The target is a glutaredoxin family protein from Bacillaceae.

Target sequence: MNKKKLVMYSKDQCHLCKKAKEAVQPLLEEFDLIFEEIDIYQDDELIERYSLMIPVVEYEGEMLLYGQVTKDSLRKRLLKQMPID

Starting nanobody, numbered sequentially along the chain: QVQLQESGGGLVQAGGSLRLSCAASGRVDDLFSMGWYRQAPGKERELVATIFDDGDIIYADSVRGRFTIARDNAKNTVYLQMNSLNPEDTAVYYCNAFKFLPRRPGPKPYWGQGTQVTVSS

In silico complex, binder last:
Amino acid sequence: MNKKKLVMYSKDQCHLCKKAKEAVQPLLEEFDLIFEEIDIYQDDELIERYSLMIPVVEYEGEMLLYGQVTKDSLRKRLLKQMPID
Amino acid sequence: QVQLQESGGGLVQAGGSLRLSCAASGRVDDLFSMGWYRQAPGKERELVATIFDDGDIIYADSVRGRFTIARDNAKNTVYLQMNSLNPEDTAVYYCNAFKFLPRRPGPKPYWGQGTQVTVSS
């Protein structure tokens, strides 16, 4: 089974990250996706790269959105990454 | 290799308006997003508005309905129209751009020097 993956870069005590996680939940079932959350404070490179952007949501290595993530905005971006034909 | 230049900041009375501009130069053909962050004294830098490469726009809740971001594709310039300003909007406003680098996870951030916006009561 080769389910596609959403990855969210986040941290603890992050209000926007909590809202983004809520926005992601219904899309996981709609698009049959695996979800992985990564705490950027585990890695100094991740802190340097993402600390001002979190939450950052990626689909299969491609960034979809960052900062303020809503279900509708994320869904629109997901659909652009998927083949039409 | 992206350079960002802000302009349009200044002093304004509460209830007033300002329009910020940010011109991008250098290798700008593949920018993922352009937008604005702000930082008030003693606070963390926060997202204000972002316009993505496909035209999608995101606003922070605190500015929704009052601020409008727009992009001039011909000039690689983004604008932030700020209406109904209040003293809580006082901050240094930073232009930001992200450029996707296929060899690395996530886009690389570029920042302007910042422009001061001060809203007097």

All structures and binding effects described here are computed, not measured.

The first variant makes the swap F52Y in the binder's CDR2, where phenylalanine lies against the target's L65, Y66 and R77. Scored against the target, it shows a large gain in predicted affinity. Tyrosine keeps these contacts and adds a hydrogen bond to the backbone of Y66. The likely advantage is that its hydroxyl anchors a ring that already fits, although contacts elsewhere shift too. This variant becomes the incumbent, the best design so far and the basis for further swaps.

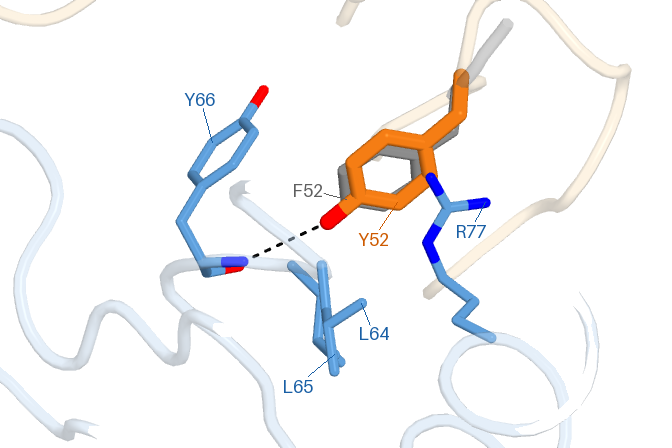
F52Y beside the target's L64, L65, Y66 and R77, with the old side chain in gray, the new one in orange and target residues in blue. Only one of the repeated predictions is pictured each time, with dashes for its possible hydrogen bonds; a bond that most other predictions lack is treated as absent in the text.

Next, D56W and Y59D are made together in CDR2. D56 forms salt bridges with the target's K76, R77 and K80, while Y59 only grazes the target's Q68. The pair seems to diminish predicted affinity sharply. W56 gives up the salt bridges and rests on the target's S73, and D59 remains marginal. A bulky ring may suit this charged patch poorly, but either swap could be responsible. Both are dropped.

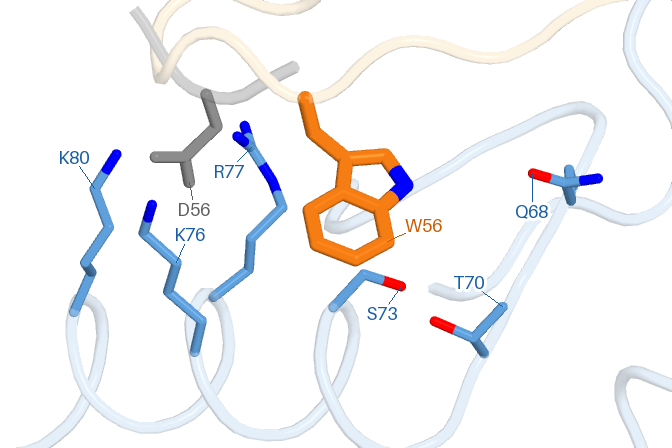
D56W with the target's Q68, T70, S73, K76, R77 and K80.

F98Y alters a CDR3 ring that sits against the target's M53 and Y66. Relative to the incumbent, it strengthens the predicted association. Tyrosine keeps both partners, and the binder's framework residues Y37 and W111 regain contact with the target's L52. The hydroxyl has no evident hydrogen bond to the target, so the benefit may come from a subtle reseating of the binder. F98Y joins F52Y in the incumbent.

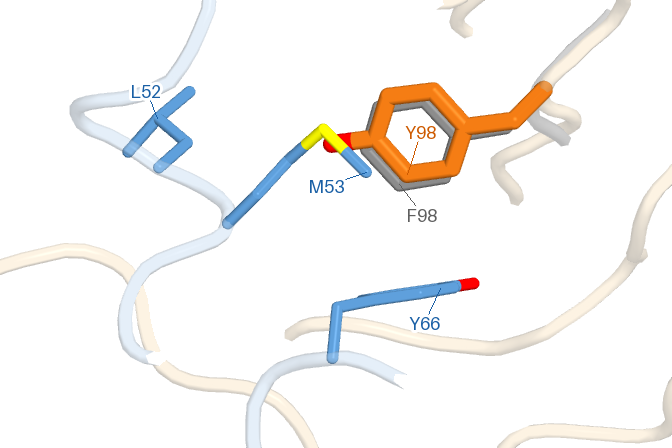
F98Y with the target's L52, M53 and Y66.

G106L adds a side chain to CDR3 where glycine just brushes the target's R49 and Y50. Predicted binding under this swap is severely impaired. Leucine reaches the target's Y9 and Y50 and makes a backbone hydrogen bond to Y50. However, the binder's P105 leaves the target's R49, and the binder's Y37 loses its hydrogen bond to the target's L52. The new contacts probably come at the cost of displacing the loop, and the swap is discarded.

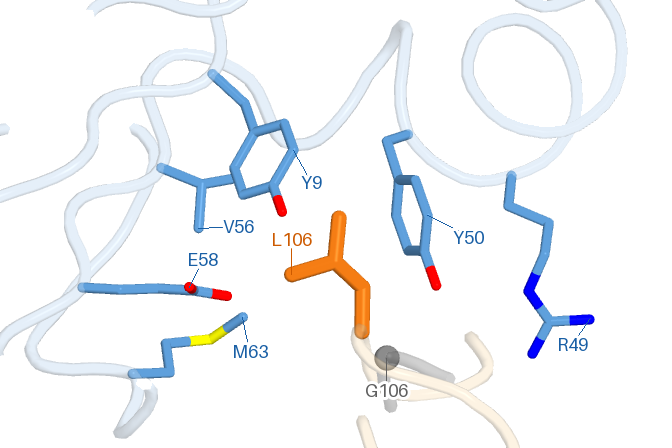
G106L with the target's Y9, R49, Y50, V56, E58 and M63.

P105L replaces the neighbouring proline, which leans on the target's R49. Should this swap be made, recognition of the target is expected to deteriorate greatly. Leucine hardly reaches R49, though the binder's P107 picks up the target's Y50. Proline restricts the backbone and offers a compact nonpolar surface, and leucine plausibly reproduces neither feature here. The incumbent stands.

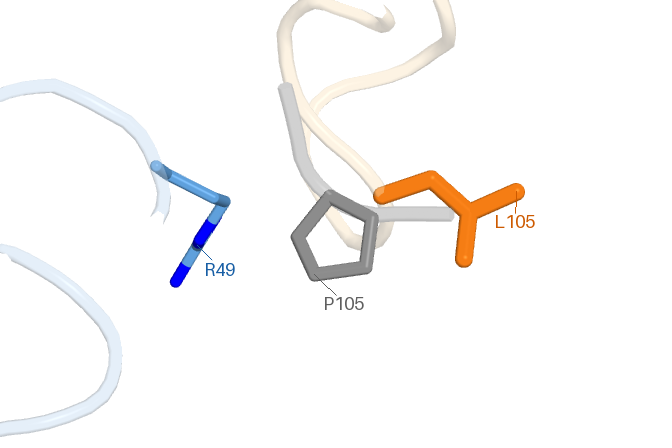
P105L with the target's R49.

D54N in CDR2 comes paired with P107L in CDR3. D54 forms salt bridges with the target's R77 and K80, and P107 nestles against the target's M53 and M63. Scored against the target, the variant shows a large loss in predicted affinity. No reliable bound arrangement emerges, so there are no new contacts to read. The lost charge, the altered loop or both may be to blame, and neither swap is kept.

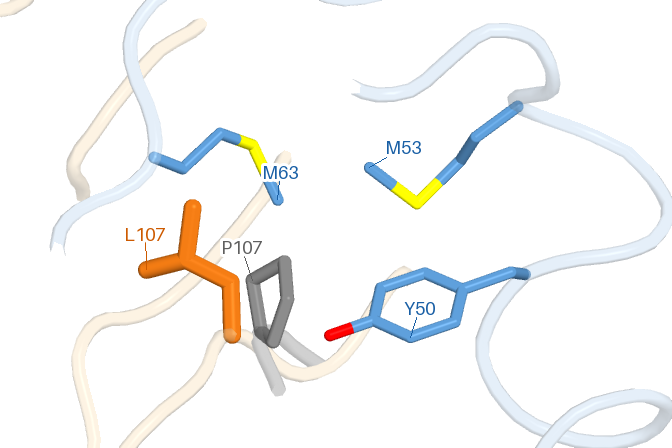
P107L with the target's Y50, M53 and M63.

P105G removes the binder's proline ring from its place against the target's R49. This seems to diminish predicted affinity, though less than leucine does. Glycine makes a backbone hydrogen bond to R49, and the binder's F100 reaches the target's G61 and E62, but the binder's P107 slips off the target's M63. A more flexible loop may hold that methionine less well. Proline stays.

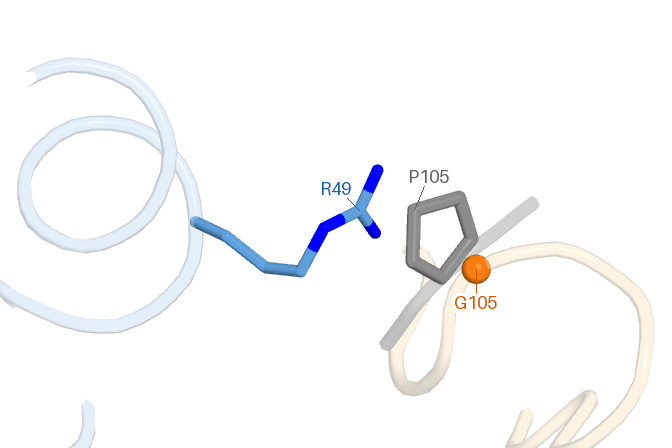
P105G with the target's R49.

Y52N puts a small amide in place of the binder's tyrosine, which touches the target's L65, Y66 and R77 and hydrogen-bonds to the Y66 backbone. Relative to the incumbent, it greatly weakens the predicted association. The complex cannot be modelled with confidence. Asparagine can form hydrogen bonds, but presumably lacks the reach and broad surface of the ring, so Y52 is retained.

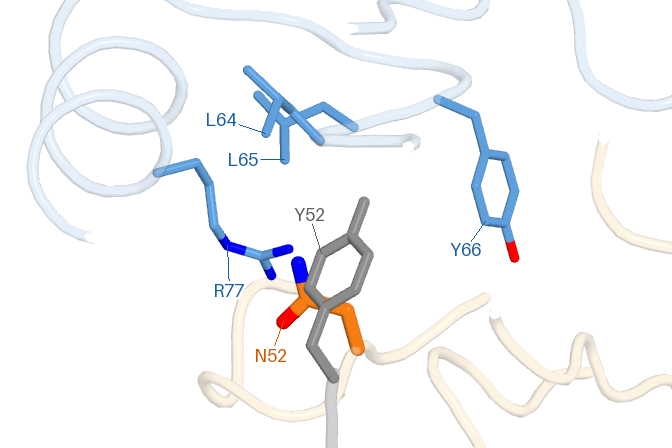
Y52N with the target's L64, L65, Y66 and R77.

D56N neutralizes the binder's aspartate that pairs with the target's K76, R77 and K80, while keeping its size. Predicted binding under this swap is essentially preserved. Asparagine lies against R77 without salt bridges. The binder's D53 gains a bridge to R77, while its D54 loses one to K80. The charge at position 56 thus looks dispensable, perhaps because nearby acids compensate, and charge loss alone is unlikely to explain the D56W and Y59D result. The incumbent is unchanged.

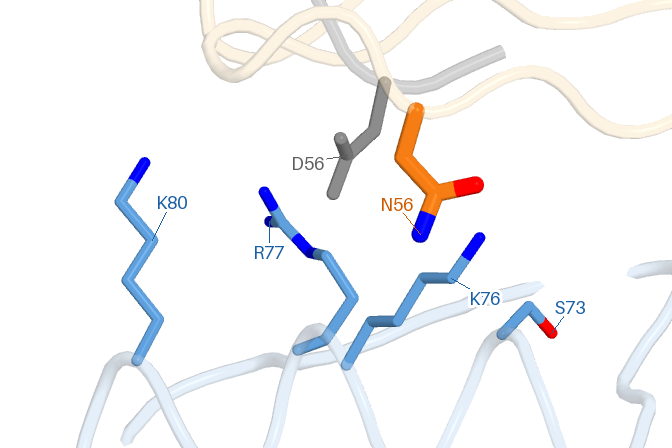
D56N with the target's S73, K76, R77 and K80.

Y52Q tries a longer amide at the binder's position 52, where tyrosine spans the target's L65, Y66 and R77. Should it be made, recognition is predicted to deteriorate sharply. As with asparagine, the binder finds no convincing placement. Since even phenylalanine supports a defined interface, the ring appears to be the foundation and the hydroxyl a valuable addition. The swap is rejected.

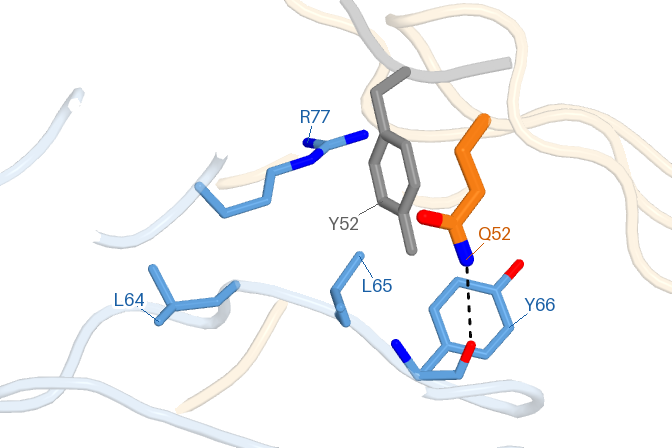
Y52Q with the target's L64, L65, Y66 and R77.

F100A trims a CDR3 ring that covers the target's M63 down to a methyl group. Scored against the target, this variant shows a large loss in predicted affinity. Alanine scarcely meets M63, and the binder's P107 loses its hold on both M53 and M63 of the target. Nonpolar bulk at position 100 probably both covers the methionine and supports the rest of the loop. The incumbent keeps F100.

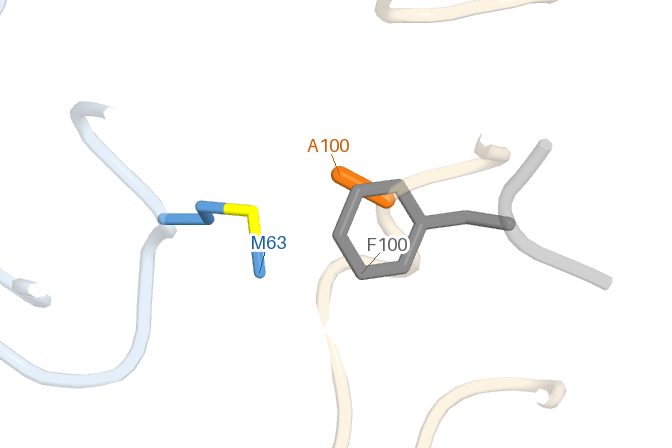
F100A with the target's M63.

I58S and F100L are then combined. I58, in CDR2, presses against the target's Q68, and F100 against the target's M63. Together the swaps seem to enhance predicted affinity. Serine nearly withdraws from Q68, while leucine, unlike alanine, is apparently large enough to maintain the M63 contact. The binder's F32, Y37 and L47 gain contacts with the target's R77, L52 and Y66 respectively, although the binder's D56 loses its bridges to R77 and K80. This comparison cannot divide the credit, and both swaps enter the incumbent.

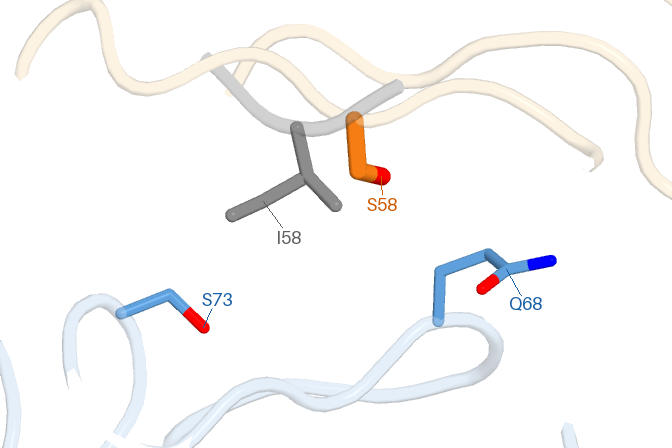
I58S with the target's Q68 and S73.

P105G returns, now with G106W. In the incumbent, P105 rests on the target's R49 and hydrogen-bonds to it through the backbone, while G106 skims the target's R49 and Y50. Relative to the incumbent, the pair does not appreciably alter the predicted association. G105 has no lasting contact, but W106 and the binder's P107 now lie against R49. Tryptophan may take over the proline's role, with glycine letting the loop adjust. Position 106 can therefore accept bulk in some settings, but the pair is not adopted.

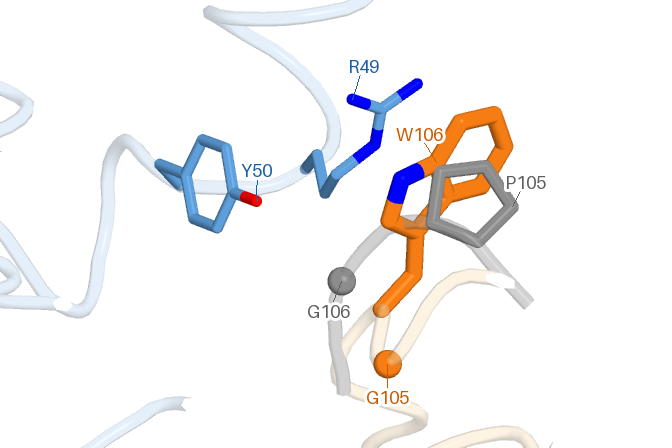
G106W and P105G with the target's R49 and Y50.

F32Y and S33R change adjacent CDR1 residues. F32 contacts the target's M63, Y66 and R77, and S33 sits against Y66 and hydrogen-bonds to it. Predicted binding under these swaps is badly impaired, and no trustworthy model of the complex results. Arginine might crowd Y66 or be repelled by the target's basic residues, and the added hydroxyl might also fit poorly. The two effects cannot be separated, and both swaps are set aside.

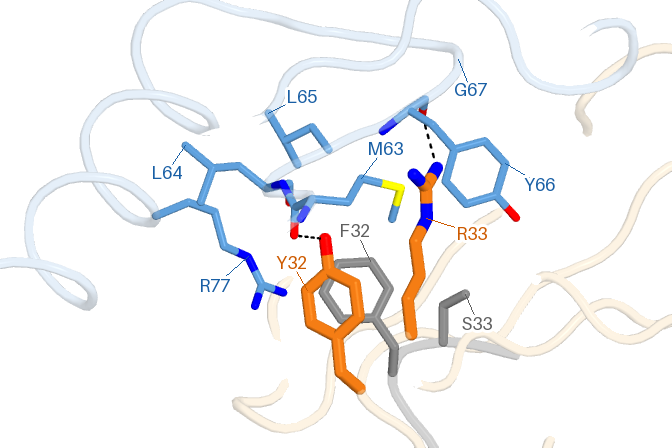
F32Y and S33R with the target's M63, L64, L65, Y66, G67 and R77.

P109S changes a CDR3 proline that has no persistent contact with the target in the incumbent. Should it be made, recognition is expected to continue about unaltered. Serine also stays clear of the target, which suggests that the interface depends little on this side chain. The incumbent remains as it is.

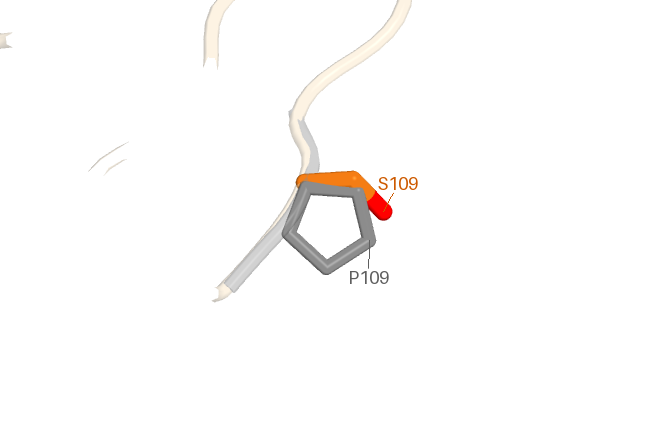
P109S, with no target residue close enough to be drawn.

S58I restores the binder's original isoleucine where serine only grazes the target's Q68, leaving L100 in place. Scored against the target, the variant shows a loss in predicted affinity. Isoleucine again presses on Q68, and the binder's L47 gains contact with the target's G67, so more contact is not necessarily better. A small polar group may simply suit the glutamine better than a branched hydrocarbon does. This isolates a benefit from S58, which is kept, while the separate effect of F100L remains unknown.

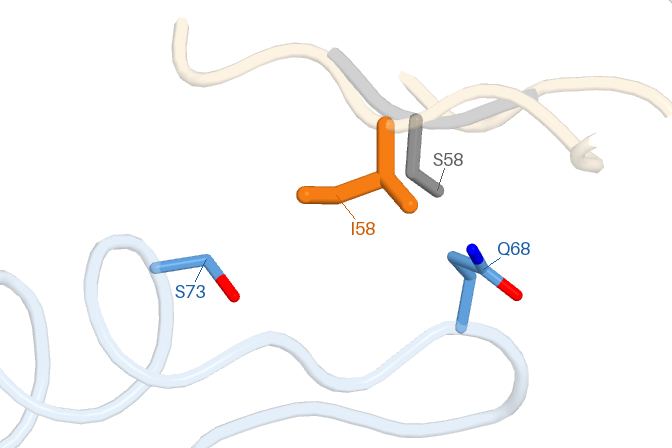
S58I with the target's Q68 and S73.

F32D puts a carboxylate in place of the CDR1 ring that touches the target's M63, Y66 and R77. It seems to diminish predicted affinity greatly. Aspartate makes only glancing contact with M63 and forms no salt bridge with R77, and the binder's L100 also loses M63. The site probably needs nonpolar cover, despite the nearby arginine. F32 stays.

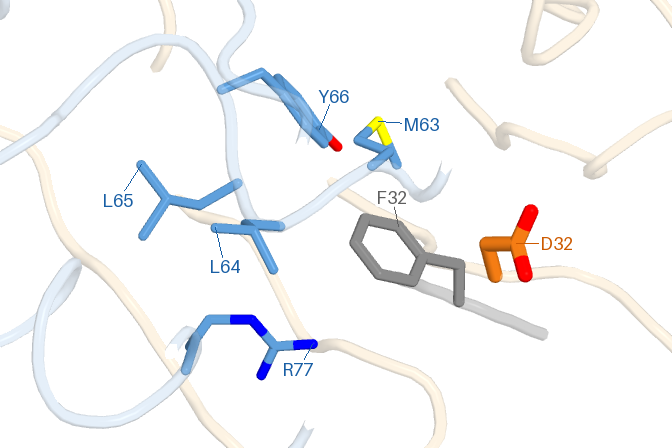
F32D with the target's M63, L64, L65, Y66 and R77.

The best design overall carries F52Y, I58S, F98Y and F100L. Its interface is modelled with confidence, and it is predicted to bind far better than the starting nanobody.

Final sequence: QVQLQESGGGLVQAGGSLRLSCAASGRVDDLFSMGWYRQAPGKERELVATIYDDGDISYADSVRGRFTIARDNAKNTVYLQMNSLNPEDTAVYYCNAYKLLPRRPGPKPYWGQGTQVTVSS

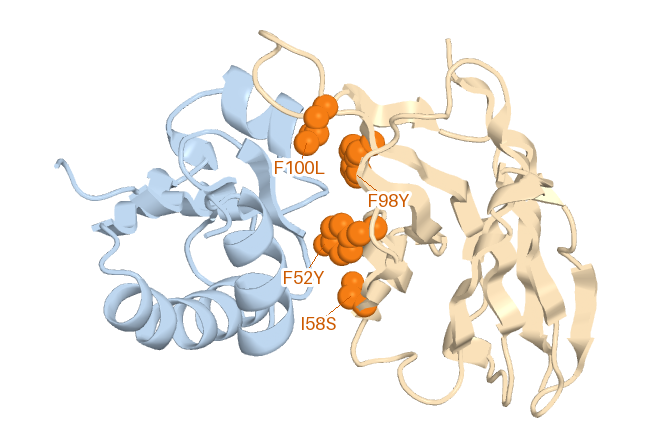
The whole final complex, with the target in pale blue, the binder in pale orange and the side chains that differ from the start as orange spheres.

For this target, the predictions favor a binder that surrounds the strand residues M63, L65 and Y66 and the nearby loop residue M53 with aromatic and nonpolar side chains. On the binder, that means tyrosine at 52 for both its ring and its hydrogen bond to the target's backbone, tyrosine at 98, phenylalanine at 32, and leucine or phenylalanine at 100. Small polar serine is preferred to isoleucine at 58, beside the target's Q68.

Around this core, the favored design meets the target's K76, R77 and K80 with the acids D53, D54 and D56, though asparagine serves about as well at 56. Its framework residues Y37, R45 and W111 enclose the target's L52. In CDR3, P105 lies against the target's R49 and P107 against its methionines, while position 109 tolerates serine.

The predictions argue against amides at 52, aspartate at 32, alanine at 100, and lone swaps of P105 to leucine or glycine or of G106 to leucine. They also disfavor D56W with Y59D, D54N with P107L, and F32Y with S33R, though only as pairs. Above all, they favor keeping the nonpolar core covered over adding contacts at its edges.